# Editing a nanobody against a Methyloceanibacter protein

The target is an AMP-binding enzyme C-terminal domain-containing protein from Methyloceanibacter.

Target sequence: MTAFVETRLTNGTETSAKDISVRGPLVPRGRAHGPAARDADGFVKTGLHGETRNGRLVVSRDPELVYHGGFTIAASELDGLYQAFPEFLDAAAFVLPDPVVGDRIFAAVVPAPSVGVSLAALHDFLAERSVAPYKFPDKLLVVPEIPRDDGGAVLREAILKQV

Starting nanobody, numbered sequentially along its chain: QVQLVESGGGSVQAGGSLRLSCAASGYTVSDLLVGWFRQAPGKEREGVAALNGRSGKTYYADSVKGRFTVSLDNAKNTVYLQMNSLKPEDTALYYCAAKPLRDDIKPGYDNRLYWGQGTQVTVSA

All structures and binding outcomes here come from a model, and none has been measured.

## Design 1: I105L/L113A

Both edits fall in the binder's CDR3 loop. Ile105 rests against target Leu81, Ala84, Phe125 and Arg129, and Leu113 against target Leu89 and Asp90.

The pair is predicted to be helpful, and this design becomes the parent for further edits. Leu105 retains target Leu81 and Arg129, while Ala113 retains Asp90. Binder Lys99 gains contact with target Phe88 and Leu89. The smaller alanine may let its neighbours settle closer, though either edit could be responsible.

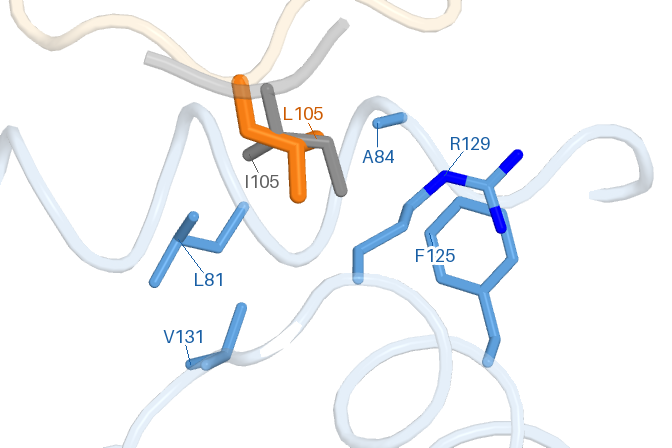
I105L near target Leu81 and Arg129, with the old side chain gray, the new one orange and target residues blue. Each close-up shows one of several predicted models, with close polar atoms joined by dashes; some don't hold up in repeat predictions, and the text doesn't count them.

## Design 2: L33F/R112E

Binder Leu33, in CDR1, touches target Glu87 and Leu89. Arg112, in CDR3, lies against target Arg148 despite their shared positive charge.

Predicted affinity is much lower than the parent's. Phe33 adds contact with target Ala112, but Glu112 only grazes target Gln83 and Arg148, forming no salt bridge. The bulkier ring, the lost arginine contact or both may be costly.

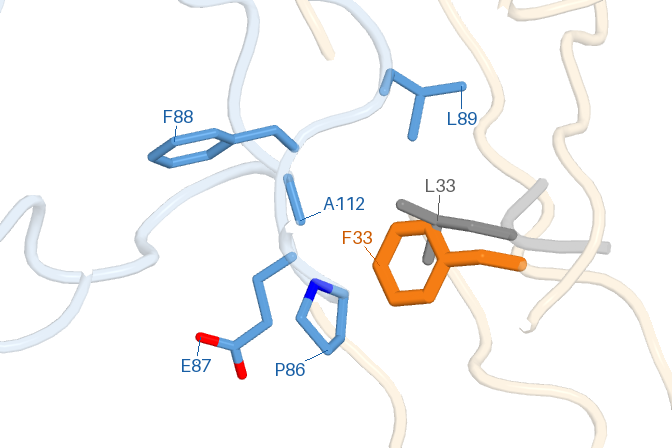
L33F beside target Glu87, Leu89 and Ala112.

## Design 3: K99R/L105V

In CDR3, Lys99 hydrogen-bonds to the backbone of target Gln83, Phe85 and Phe88. Binder Leu105 contacts target Leu81 and Arg129.

This design is predicted to bind more weakly, so the parent stays. Arg99 loses the bond to target Gln83, and the shorter Val105 hardly reaches the target. Lysine's compact amino group may suit the cluster of backbone carbonyls better than arginine's broad tip.

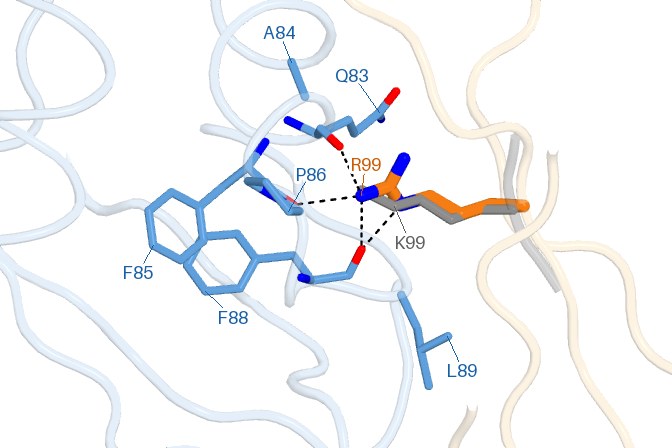
K99R among target Gln83, Phe85 and Phe88.

## Design 4: L33R/R102W

Binder Leu33 sits against target Glu87 and Leu89, while Arg102 in CDR3 just brushes target Ala84.

By the model, the result is far less likely to bind. It has no reliable placement, so its contacts cannot be read. One possible cost is putting a charge beside the target's nonpolar Leu89.

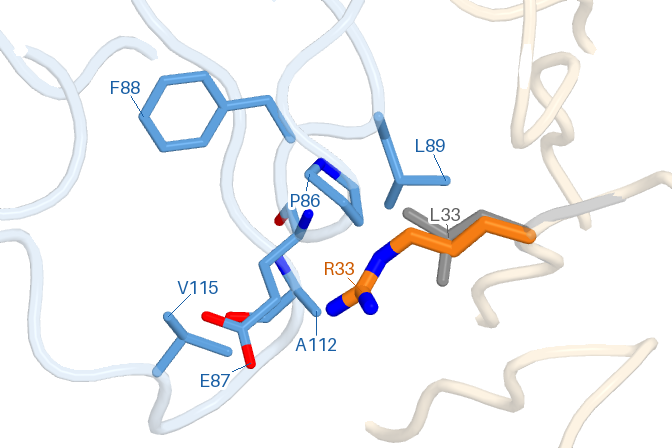
L33R overlaid on the parent's pose, near target Glu87 and Leu89.

## Design 5: L33Y/P107T/R112S

Binder Leu33 contacts target Glu87 and Leu89. In CDR3, Pro107 has no steady partner and Arg112 meets target Arg148.

The combination is predicted to be very harmful, and its binding position is uncertain. As in design 2, an aromatic ring at binder position 33 accompanies the loss of Arg112, so their effects cannot be separated.

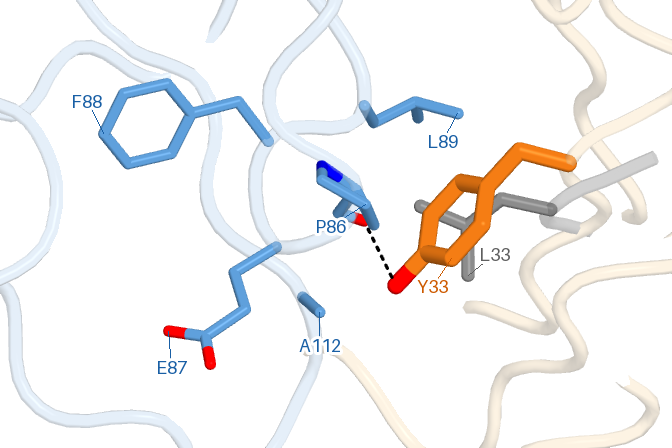
L33Y beside target Glu87, Phe88 and Leu89.

## Design 6: L33I/G35L/K57R

In CDR1, Leu33 presses on target Leu89 and Gly35 lightly touches it. Lys57, in CDR2, forms a salt bridge with target Glu87.

This is a much poorer predicted binder, with no dependable arrangement on the target. Two edits preserve their residue's chemistry, but G35L adds a whole side chain where space may be scarce.

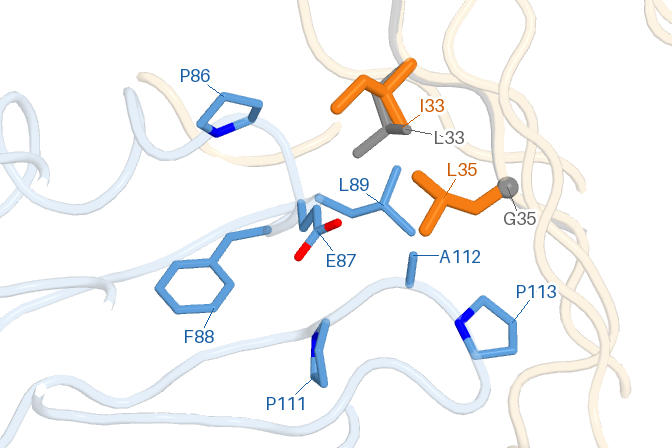
L33I/G35L overlaid on the parent's pose, near target Glu87, Leu89 and Pro113.

## Design 7: L33I/K99Y

Binder Leu33 and Lys99 both contact target Leu89, and the lysine also bonds to the target backbone.

Predicted affinity is far lower, and the model cannot place the nanobody with confidence. Tyrosine probably cannot reproduce lysine's hydrogen bonds, although isoleucine's different branching may also matter.

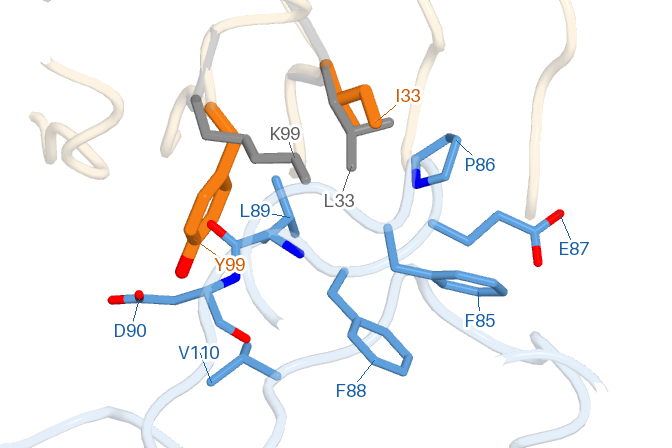
L33I/K99Y overlaid on the parent's pose, near target Phe85, Phe88 and Leu89.

## Design 8: D110N

Asp110, in the binder's CDR3, makes no lasting contact with the target.

The edit is predicted to be helpful and joins I105L/L113A in the new parent. Asn110 only skims target Gln83, which hardly explains the gain. Removing a negative charge might favor the loop's shape or its approach to the target.

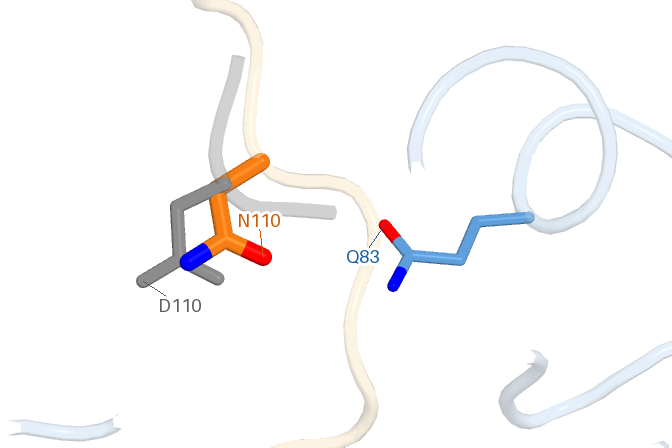
D110N near target Gln83.

## Design 9: L33N/A98V

Binder Leu33 lies on target Glu87 and Leu89, and Ala98 in CDR3 grazes the same leucine.

The design is predicted to bind much more weakly. Asn33 hydrogen-bonds to the backbone of target Pro86, but the nanobody shifts. Binder Arg45 and Lys57 lose their salt bridges to target Glu145 and Glu87, respectively. The new bond seems a poor trade for the lost packing and charge pairs.

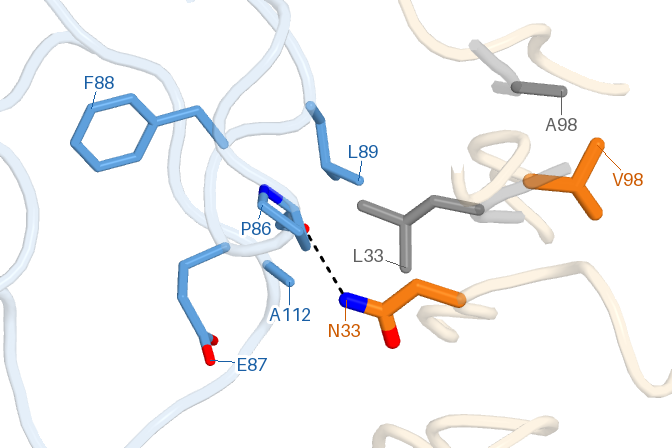
L33N/A98V near target Pro86, Glu87 and Leu89.

## Design 10: R112K

Binder Arg112 lies against target Arg148, and this edit preserves its charge.

Predicted affinity is lower, so arginine stays. Lys112 still touches target Arg148, and contacts are even gained elsewhere. Arginine's flat guanidinium group can stack on another arginine, which may be what lysine fails to replace.

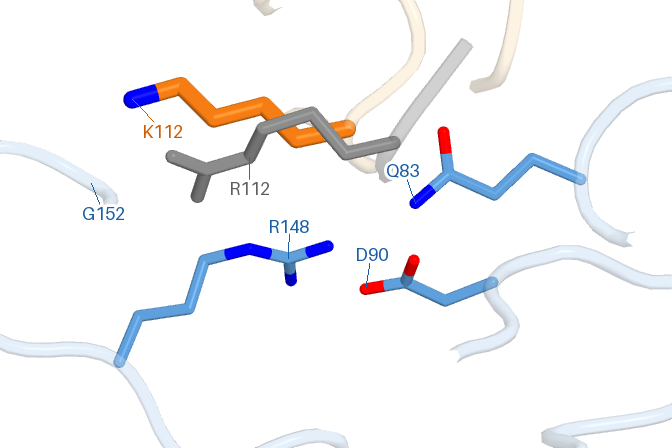
R112K beside target Asp90 and Arg148.

## Design 11: Y59L/R112Q/A113D

Tyr59, in CDR2, hydrogen-bonds to target Glu87 and rests on target Ala112, Pro113 and Val115. Binder Arg112 meets target Arg148, while binder Ala113 touches target Asp90 and shares a backbone hydrogen bond with target Leu89.

Together the edits are predicted to be very harmful, leaving no trustworthy pose. Plausible costs include losing tyrosine's ring and hydroxyl, losing the arginine contact and placing an acid beside target Asp90.

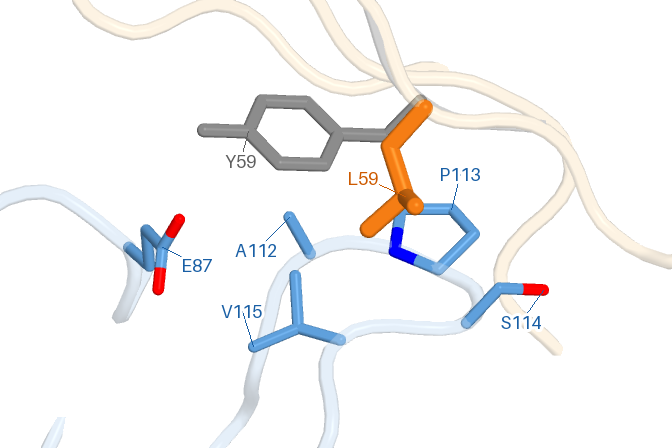
Y59L overlaid on the parent's pose, near target Glu87, Pro113 and Val115.

## Design 12: L101Y/R102H/N111W

In CDR3, Leu101 and Arg102 lightly touch target Pro86 and Ala84, respectively. Binder Asn111 leans on target Gln83 and bonds to it through its own backbone.

The model makes this design far less likely to bind. Tyr101 gains packing and a hydrogen bond at target Pro86, and His102 remains peripheral. Trp111 keeps the backbone bond but loses the packing. The large rings may disturb the loop.

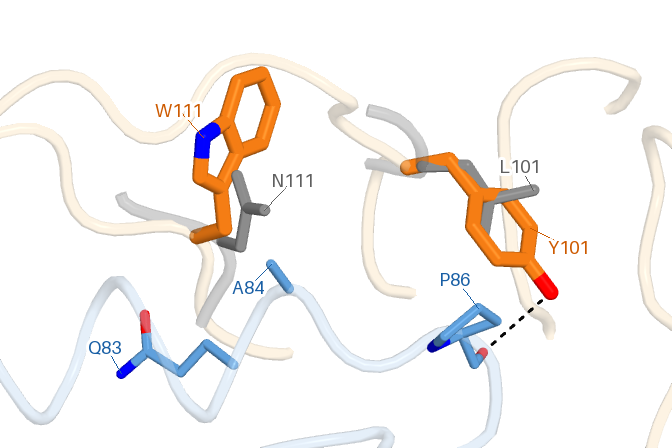
L101Y/N111W near target Gln83, Ala84 and Pro86.

## Design 13: D103H

Asp103, in CDR3, makes only glancing contact with target Arg129.

The edit is predicted to be harmless but offers no advantage, and it is not kept. His103 hydrogen-bonds to target Arg129 through its own backbone, and the side chain here appears to matter little.

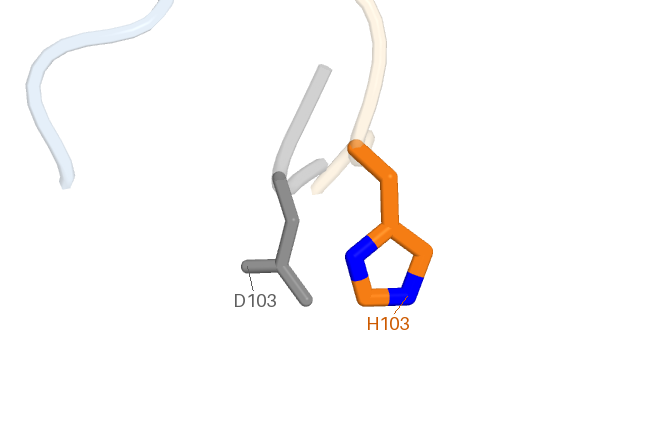
D103H, with no target residue close enough to draw.

## Design 14: D103S/L105I/Y109S

Within CDR3, Asp103 brushes target Arg129, Leu105 contacts target Leu81 and Arg129, and Tyr109 has no stable partner.

This design is predicted to bind more tightly and becomes the parent. Ser103 makes no steady contact, the restored Ile105 keeps leucine's partners, and Ser109 just reaches target Gly80 and Gln83. These small differences do not explain the gain or single out an edit.

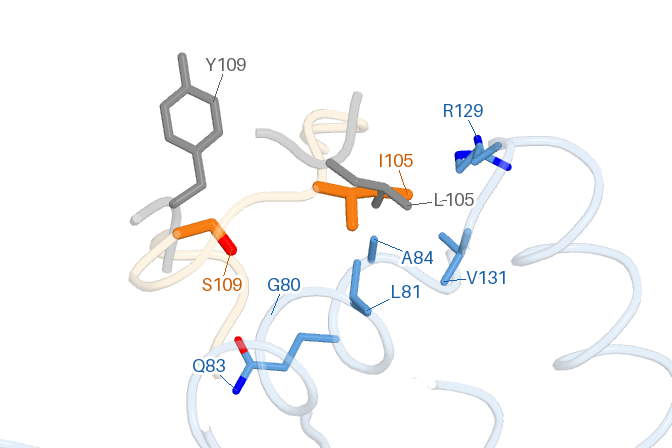
L105I/Y109S near target Gly80, Leu81, Gln83 and Arg129.

## Design 15: L101G

Binder Leu101 has only a marginal contact with target Pro86.

Removing its side chain is predicted to be very harmful. Gly101 has no steady partner, and binder Ala113 loses its backbone bond to target Asp90, although binder Asn111 gains contacts. Leucine may support a CDR3 shape that flexible glycine cannot hold.

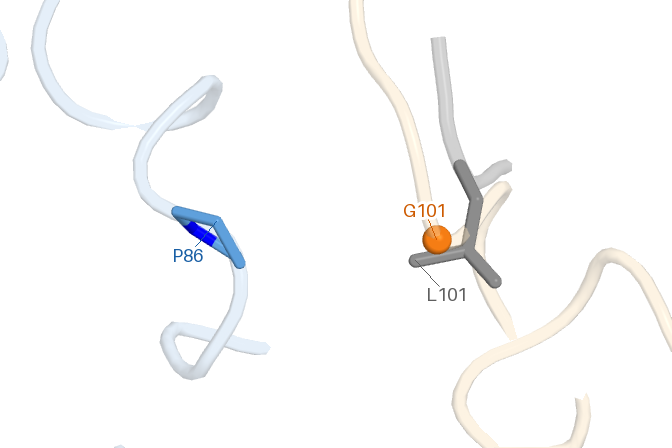
L101G beside target Pro86.

## Design 16: K57N/R112H

Binder Lys57 pairs with target Glu87, and binder Arg112 rests on target Arg148.

The result is a far poorer predicted binder. Asn57 loses the salt bridge, His112 touches target Asp90 and Arg148, and framework Phe37 trades target Val110 for Pro113. Losing the charge pair probably hurts, and histidine may be a poor substitute for arginine.

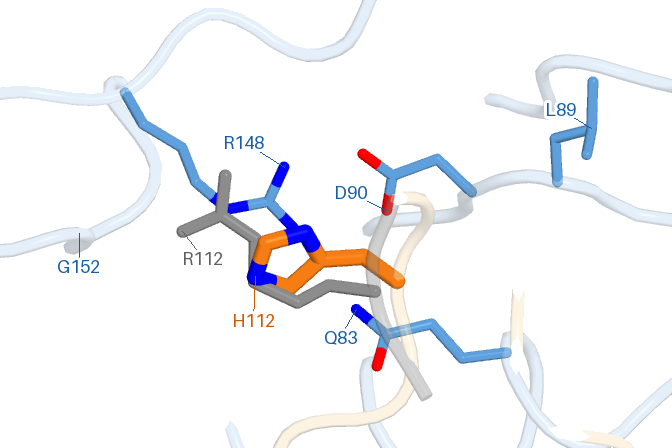
R112H beside target Asp90 and Arg148.

## Design 17: G35A

Binder Gly35 is just within reach of target Leu89, and alanine adds only a methyl group.

Predicted affinity is much lower, and the parent stands. Ala35 contacts target Leu89 and Pro113, but binder Arg45 and Lys57 lose their salt bridges, and binder Phe37 leaves target Val110. Even a methyl seems enough to unseat the interface, which is consistent with design 6.

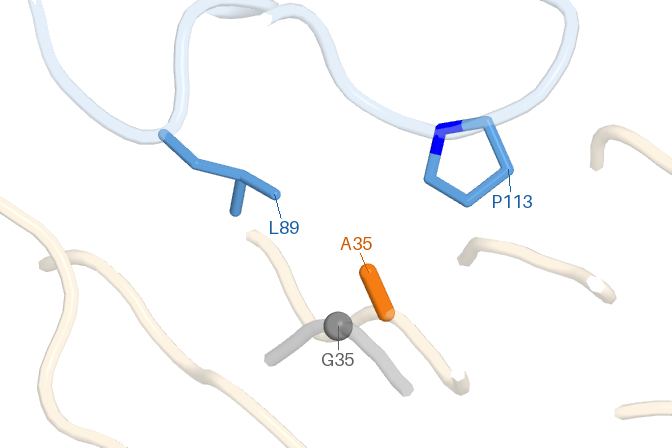
G35A near target Leu89 and Pro113.

## The final design and what this target wants

Design 14 is the best overall, a far better predicted binder than the start, with a confidently modelled interface. Its net edits are D103S/Y109S/D110N/L113A.

Final sequence: QVQLVESGGGSVQAGGSLRLSCAASGYTVSDLLVGWFRQAPGKEREGVAALNGRSGKTYYADSVKGRFTVSLDNAKNTVYLQMNSLKPEDTALYYCAAKPLRSDIKPGSNNRAYWGQGTQVTVSA

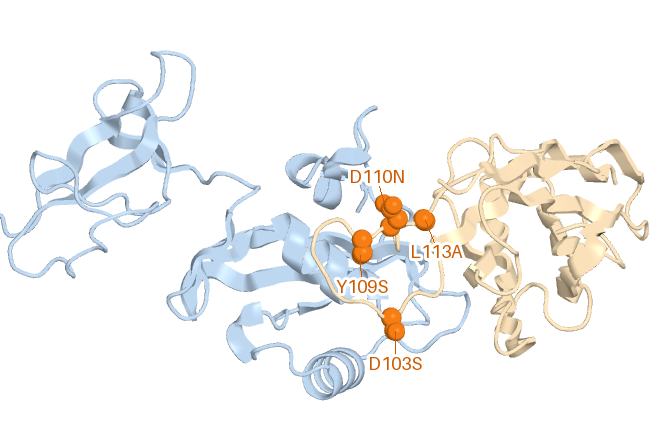
The final complex, with the target pale blue, the binder pale orange and side chains that differ from the start as orange spheres.

The predictions favor a close nonpolar fit around target Leu89, supplied by binder Leu33 and Phe37, with Gly35 leaving room. Around it, binder Lys99 bonds to the target backbone, Lys57 and Tyr59 engage target Glu87, and Arg45 pairs with target Glu145. In CDR3, they favor leucine at 101, isoleucine or leucine at 105 against target Leu81, and arginine at 112 against target Arg148. Neutral asparagine is preferred to aspartate at 110, while small residues at 103, 109 and 113 are supported only in combination with other edits.

The predictions argue most directly against adding a side chain at binder position 35, removing the one at 101 or substituting lysine at 112. Every design that replaces binder Leu33, Lys57, Tyr59 or Lys99 is also a poorer predicted binder, so these look worth keeping, though none is edited alone.